The target was a YdhG-like domain-containing protein from Actinomycetes.

Target sequence: MAATVAEYLTGLPDDVRGRLEEVRRVVHEVVPDAGETISYAMPTFTLDRQPLLHVAAWKRHLGLYPLPALDPELAALVAPWRGAKDAMQLPYALPLPRDLVARVVGVLVEQRRAGS

Starting nanobody, numbered sequentially along the chain: QVQLQESGGGLVQAGGSLRLSCTTSGFTSRIVALSWFRQAPGEEREFVGAIFREIDITDYADSVKGRFTISRDNAKNTFYLQMNSLKTEDTAVYYCAAIDRRGRAAPYPEDFDYWGQGTQVTVSS

All structures and effects described here were computed rather than measured, with each outcome resting on how a predicted interface was rated.

## Candidate 1: positions 59, 99 and 104

The starting nanobody, the initial reference, received p.Asp59Tyr + p.Ile99Phe + p.Arg104Lys. In CDR2, Asp59 had formed hydrogen bonds with target Trp58, His61, Tyr65 and Gln89. In CDR3, Ile99 had only grazed target Ala41, and Arg104 target Met1 and Gly11.

The candidate ranked far lower, and no reliable binding arrangement emerged. Replacing a small hydrogen-bond acceptor with a bulky ring at position 59 was a plausible cause, although the substitutions were not separated.

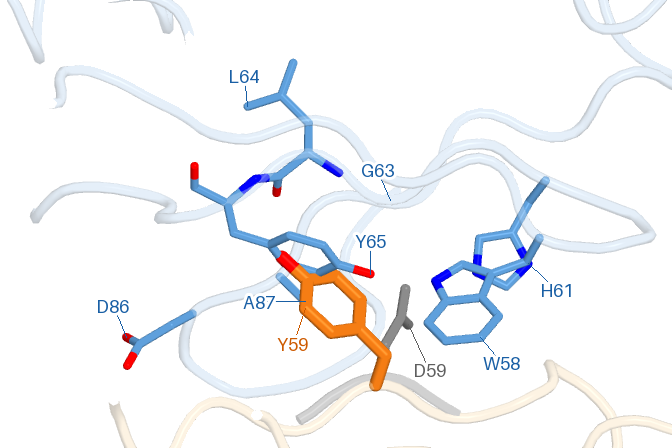
The p.Asp59Tyr substitution overlaid on the reference pose, with the old side chain gray, the new one orange, and target residues including Trp58, His61 and Tyr65 blue. Only one of the repeated predictions is pictured each time, with dashes for its possible hydrogen bonds; some don't hold up in repeat predictions, and the text doesn't count them.

## Candidate 2: position 57

In p.Ile57Arg, a charged side chain replaced a CDR2 isoleucine that had rested against target Tyr65 and Pro66. This candidate was predicted to bind much more weakly, and its placement was uncertain. The target's rings probably suited a compact hydrocarbon better than a long side chain whose charge is costly to remove from water.

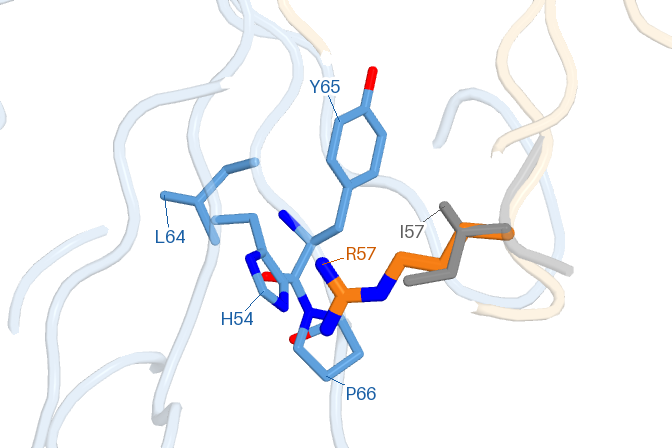
The p.Ile57Arg substitution overlaid on the reference pose, near target His54, Tyr65 and Pro66.

## Candidate 3: positions 52, 54 and 58

CDR2 was altered by p.Phe52Ile + p.Glu54Asp + p.Thr58Ile. Binder Phe52 had packed against target Met42, Trp58 and Tyr65, and Glu54 against target Tyr40. Binder Thr58 had lightly touched target Tyr65, Ala84 and Ala87.

The combination scored below the reference. Ile52 met target Tyr40 and Met42 but no longer reached Trp58 or Tyr65, while Asp54 stayed on target Tyr40 and Ile58 lay against target Lys85. Lost aromatic packing at position 52 may have been responsible, but its share could not be isolated.

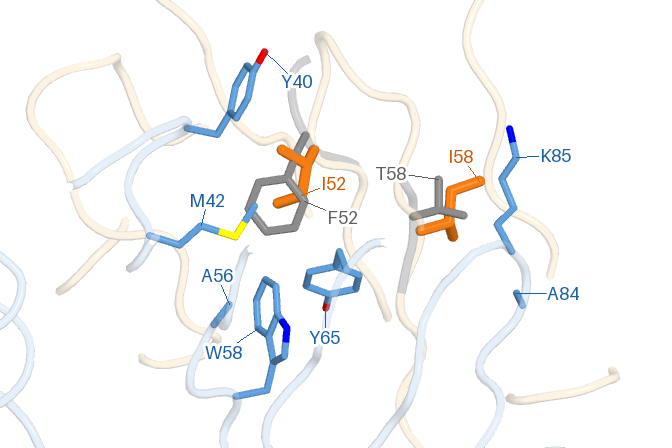
The substitutions p.Phe52Ile + p.Thr58Ile among target Tyr40, Met42, Trp58, Tyr65 and Lys85.

## Candidate 4: positions 59, 102 and 105

The set p.Asp59Ala + p.Arg102Phe + p.Ala105Asp replaced the hydrogen-bonding aspartate and two CDR3 residues. Of these, Arg102 had brushed target Met1, and Ala105 had sat against target Ala41.

A large predicted loss followed, with no dependable model of the complex. Alanine could not supply the aspartate's side-chain hydrogen bonds, but the added ring or the new charge in CDR3 could also have been harmful.

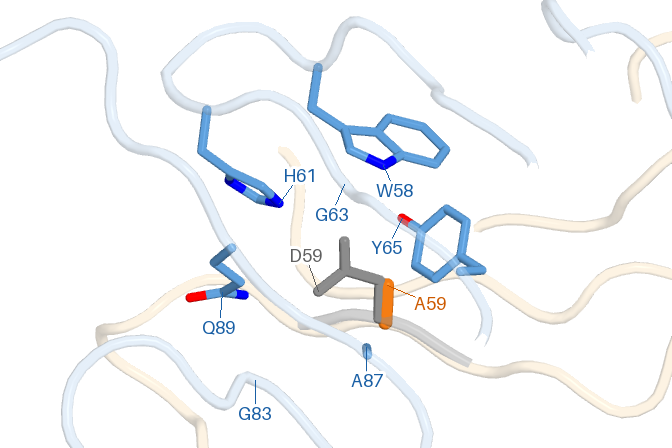
The p.Asp59Ala substitution superimposed on the reference pose, with target Trp58, His61, Tyr65 and Gln89.

## Candidate 5: position 102

Here p.Arg102Phe was made alone, replacing the arginine that had made marginal contact with target Met1. It was expected to reduce affinity sharply, and the nanobody could not be placed with confidence. This substitution was therefore damaging even without its partners from candidate 4. So slight an original contact did not explain the effect; the ring may have disturbed the conformation of CDR3.

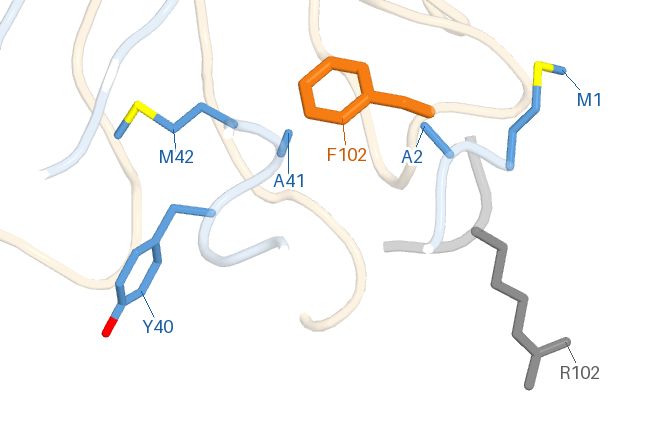
The p.Arg102Phe substitution laid onto the reference pose, with target Met1, Ala2, Tyr40 and Ala41.

## Candidate 6: position 52

With p.Phe52Met, a flexible chain replaced the ring that had lain against target Met42, Trp58 and Tyr65. The candidate scored far below the reference and yielded no trustworthy pose. Together with the isoleucine in candidate 3, this suggested that hydrophobicity alone was insufficient and that the site preferred a flat aromatic surface.

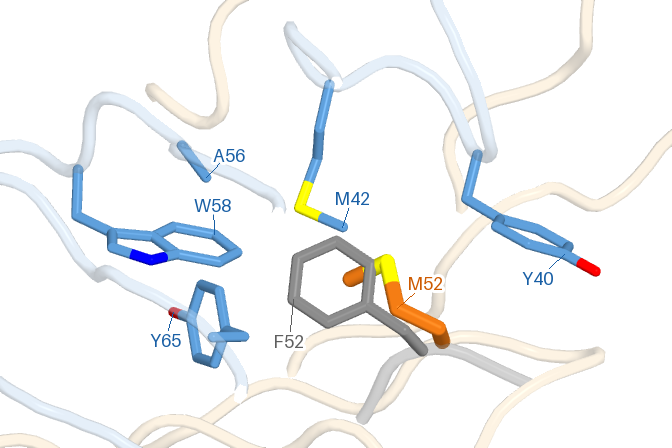
The p.Phe52Met substitution beside target Met42, Trp58 and Tyr65.

## Candidate 7: position 106

The CDR3 substitution p.Ala106Thr enlarged a residue that had packed against target Tyr8. The candidate was predicted to bind more tightly and became the reference.

Thr106 kept the contact with Tyr8. Elsewhere, binder Arg104 gained a hydrogen bond to the backbone of that tyrosine, and binder Asp59 gained packing against target Trp58. Threonine may have helped seat the loop, improving contacts beyond its own.

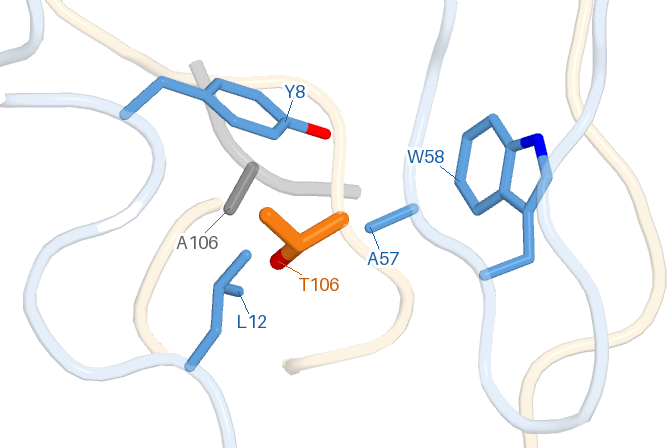
The p.Ala106Thr substitution with target Tyr8, Leu12, Ala57 and Trp58.

## Candidate 8: position 106

The threonine lying against target Tyr8 was exchanged in p.Thr106Val, which put a methyl group in place of its hydroxyl. The result ranked lower. Val106 only skimmed Tyr8, and binder Asp59 lost its packing on target Trp58. Because valine and threonine are so similar in shape, the hydroxyl probably mattered more than the branching.

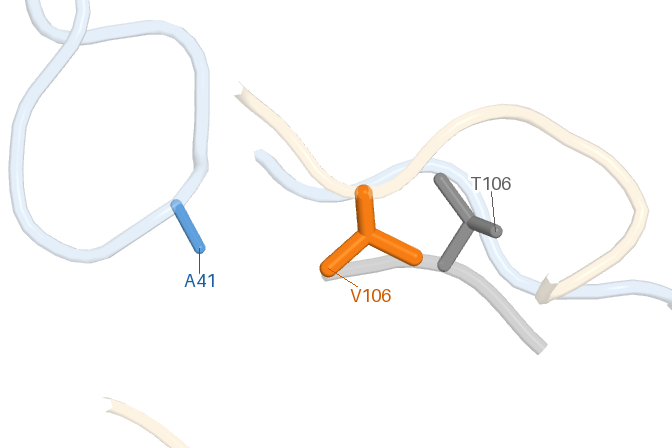
The p.Thr106Val substitution near target Ala41, with the reference binder laid onto the new pose.

## Candidate 9: positions 57, 104 and 105

This candidate carried p.Ile57Val + p.Arg104Val + p.Ala105Trp. In the reference, binder Ile57 contacted target Tyr65 and Pro66, while Arg104 lay on target Tyr8 and hydrogen-bonded to the backbone of Tyr8 and Thr10. Binder Ala105 touched target Ala41, and its backbone bonded to target Tyr8 and the Ala41 backbone.

Much weaker binding was predicted, without a credible pose. Valine could not reproduce the arginine's side-chain hydrogen bonds, and tryptophan may have crowded the closely apposed backbones, though neither was tested alone.

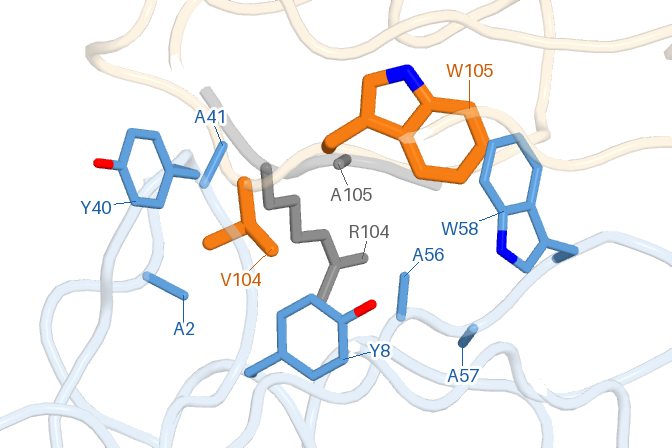
The substitutions p.Arg104Val + p.Ala105Trp with target Tyr8, Tyr40, Ala41 and Trp58.

## Candidate 10: position 108

The substitution p.Tyr108Phe removed the hydroxyl from a CDR3 ring that had rested on target Pro13. It produced a predicted loss. Phe108 still packed against Pro13, so the contacts left the apparent value of the hydroxyl unexplained.

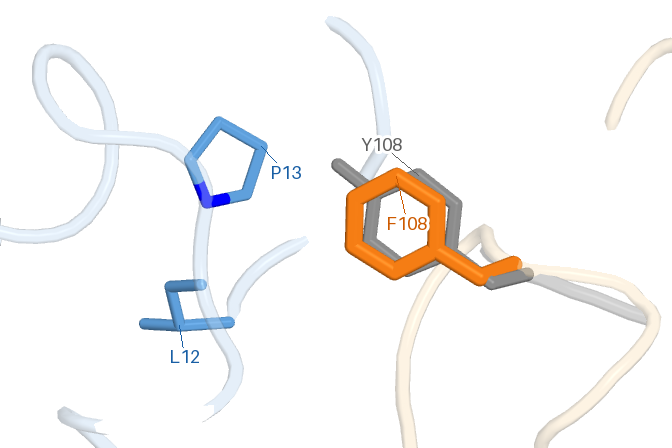
The p.Tyr108Phe substitution next to target Leu12 and Pro13.

## Candidate 11: position 102

Binder Arg102, which in this reference packed against target Met1, was replaced through p.Arg102Tyr. The change was expected to reduce affinity.

Tyr102 scarcely reached Met1, and the nanobody shifted. Binder Glu44 gained a salt bridge to target Lys59, while binder Phe47 and Tyr108 gained contacts with target His61 and Trp58, respectively. However, binder Asp59 lost its packing on those same residues, and binder Lys65 lost a hydrogen bond to target Gln89. As with phenylalanine, a ring here seemed to unsettle the wider interface.

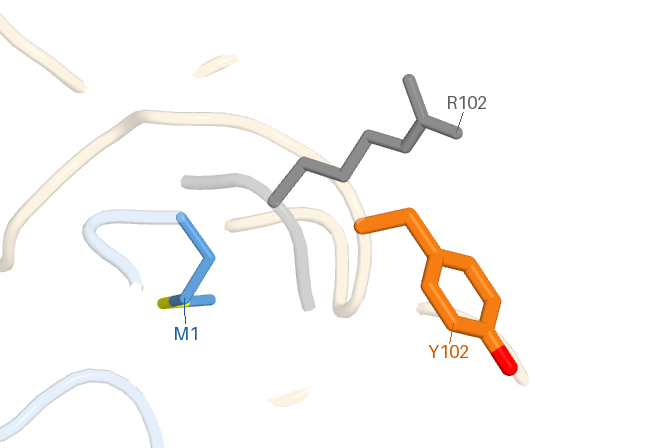
The p.Arg102Tyr substitution beside target Met1.

## Candidate 12: position 32

In CDR1, p.Val32Tyr replaced a valine that had packed against target Tyr40. The candidate ranked far below the reference, and its binding geometry was unresolved. The space beside Tyr40 probably accommodated a small aliphatic group more readily than another large ring.

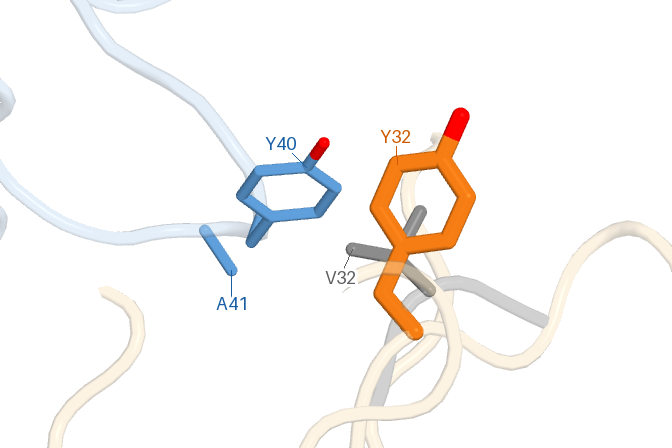
The p.Val32Tyr substitution with target Tyr40 and Ala41.

## Candidate 13: positions 50, 104 and 106

The next combination was p.Ala50Met + p.Arg104Ala + p.Thr106Met. Ala50 in CDR2 had contacted target Trp58. Binder Arg104 and Thr106 had both lain against target Tyr8, with the arginine also bonding to the target backbone.

The predicted loss was large, and no new contacts could be assigned reliably. Either methionine might have overfilled its site, while alanine lacked the arginine's hydrogen-bond donors. The individual contributions remained unknown.

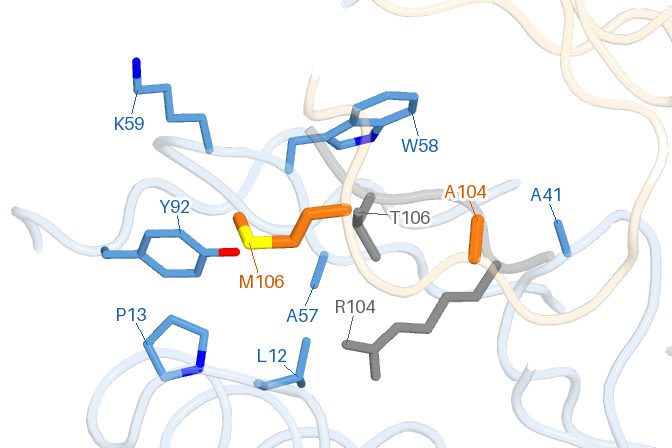
The substitutions p.Arg104Ala + p.Thr106Met with target Leu12, Pro13, Ala41, Trp58 and Lys59.

## Candidate 14: positions 104, 105 and 107

CDR3 received p.Arg104Pro + p.Ala105Pro + p.Pro107Leu. Between them, Arg104 and Ala105 had hydrogen-bonded to target Tyr8, Thr10 and Ala41, while Pro107 had rested on target Trp58 and Lys59.

This candidate scored far lower and lacked a well-defined pose. Proline restricts the backbone and has no amide hydrogen to donate, so adding and removing prolines probably reshaped the loop and disrupted its bonding.

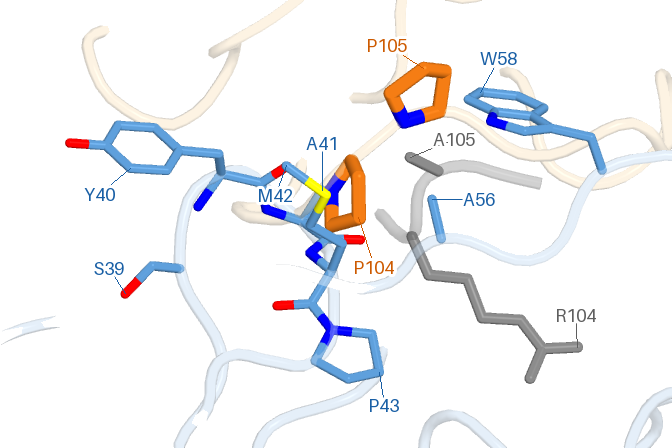
The substitutions p.Arg104Pro + p.Ala105Pro overlaid on the reference pose, near target Tyr40, Ala41, Met42 and Trp58.

## Candidate 15: positions 53, 54 and 113

The set p.Arg53Trp + p.Glu54Asp + p.Asp113Ala changed three charged residues. Binder Glu54 had packed against target Tyr40, whereas Arg53 in CDR2 and Asp113 in CDR3 had made no persistent target contact.

A large predicted gain made this the new reference, with Thr106 retained. Asp54 remained on Tyr40, and neither Trp53 nor Ala113 engaged the target consistently. Nearby, binder Ile55 gained packing against target His54, and binder Asp56 formed a salt bridge with target Lys85. An indirect adjustment of CDR2 was a plausible explanation. No single substitution could be credited, and p.Glu54Asp had also appeared in the lower-ranked candidate 3.

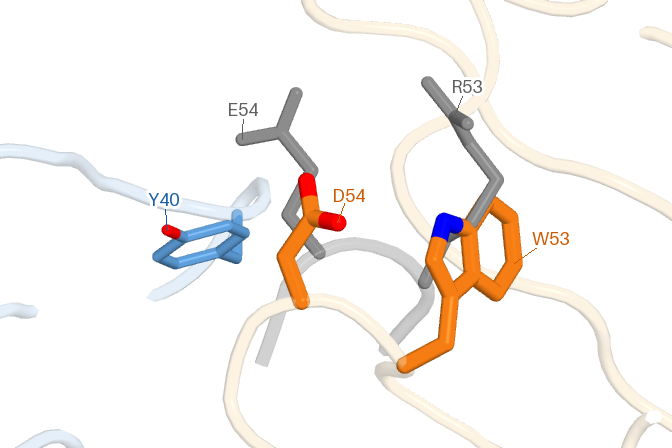
The substitutions p.Arg53Trp + p.Glu54Asp with target Tyr40.

## Candidate 16: position 108

With p.Tyr108Val, a short branched side chain replaced a ring that by now only brushed target Leu12 and Pro13. The candidate was predicted to bind far more weakly.

Val108 had no lasting target contact. Hydrogen bonds also disappeared between binder Asp59 and target Trp58, and between binder Arg104 and the backbone of target Thr10. Since phenylalanine had also fallen short, the whole tyrosine may have helped position CDR3.

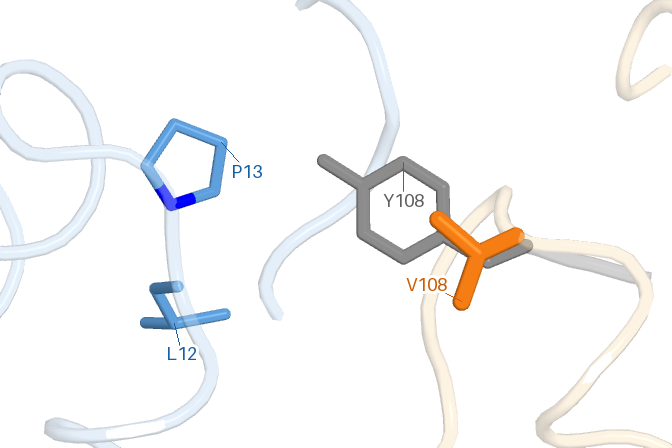
The p.Tyr108Val substitution near target Leu12 and Pro13.

## Candidate 17: position 102

The substitution p.Arg102Gly removed the side chain that had lain against target Met1. It was expected to enhance affinity and was carried into the reference.

Gly102 made only glancing contact with target Met1 and Ala2, and binder Ile57 lost its packing on target Pro66, so the contacts did not account for the gain. Given the losses with phenylalanine and tyrosine, the loop may have benefited from less bulk or greater backbone freedom here.

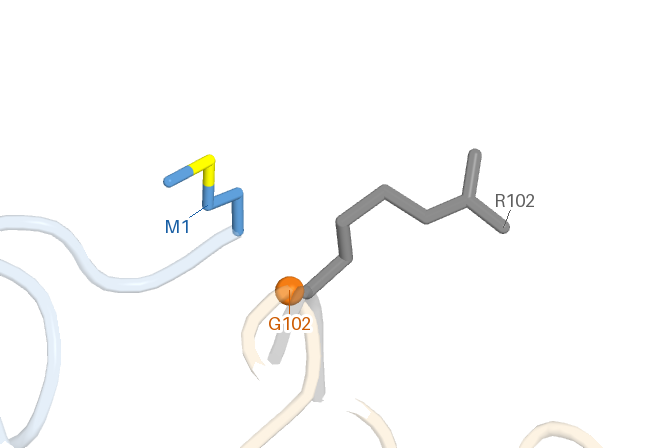
The p.Arg102Gly substitution next to target Met1.

## Candidate 18: position 59

The single substitution p.Asp59Phe replaced the aspartate that had hydrogen-bonded to target Trp58, His61, Tyr65 and Gln89. The candidate ranked far lower, with no convincing arrangement on the target. Consistent with the combinations containing tyrosine or alanine here, the site appeared to need a compact polar partner despite its aromatic lining.

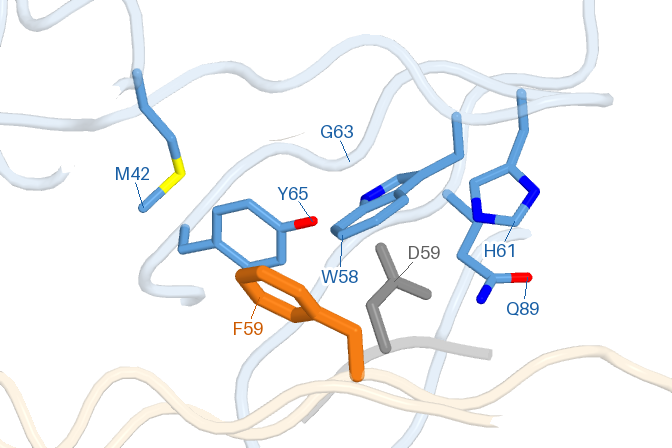
The p.Asp59Phe substitution among target Trp58, His61, Tyr65 and Gln89.

## What the predictions favored

Candidate 17 was the best design overall and ranked far above the starting nanobody. It carried p.Arg53Trp + p.Glu54Asp + p.Arg102Gly + p.Ala106Thr + p.Asp113Ala.

Final sequence: QVQLQESGGGLVQAGGSLRLSCTTSGFTSRIVALSWFRQAPGEEREFVGAIFWDIDITDYADSVKGRFTISRDNAKNTFYLQMNSLKTEDTAVYYCAAIDRGGRATPYPEDFAYWGQGTQVTVSS

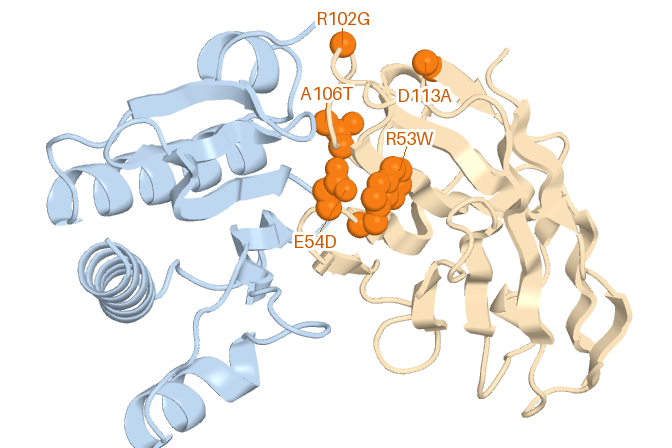
The final complex, with the target pale blue, the binder pale orange and the side chains that differ from the start shown as orange spheres.

The predictions favored a binder that surrounded target Trp58 with Phe47, Ala50, Phe52, Ala105 and Pro107, while Asp59 supplied hydrogen bonds to that tryptophan and its neighbors. Single substitutions supported a small carboxylate at binder position 59, an aromatic ring at 52, and compact aliphatic side chains at 32 and 57, facing target Tyr40 and Tyr65, respectively. Binder Trp53, Asp54 and Ala113 were favored as a group, accompanied by a salt bridge from binder Asp56 to target Lys85.

In CDR3, the preferred residues were glycine at 102, threonine at 106 and tyrosine at 108. Binder Arg104 and Ala105 tied the loop to target Tyr8, Thr10 and Ala41, although they were varied only in combinations. The predictions argued against aromatic rings at binder positions 32, 59 and 102, arginine at 57, loss of the ring at 52, and removal of the hydroxyl at 106 or 108.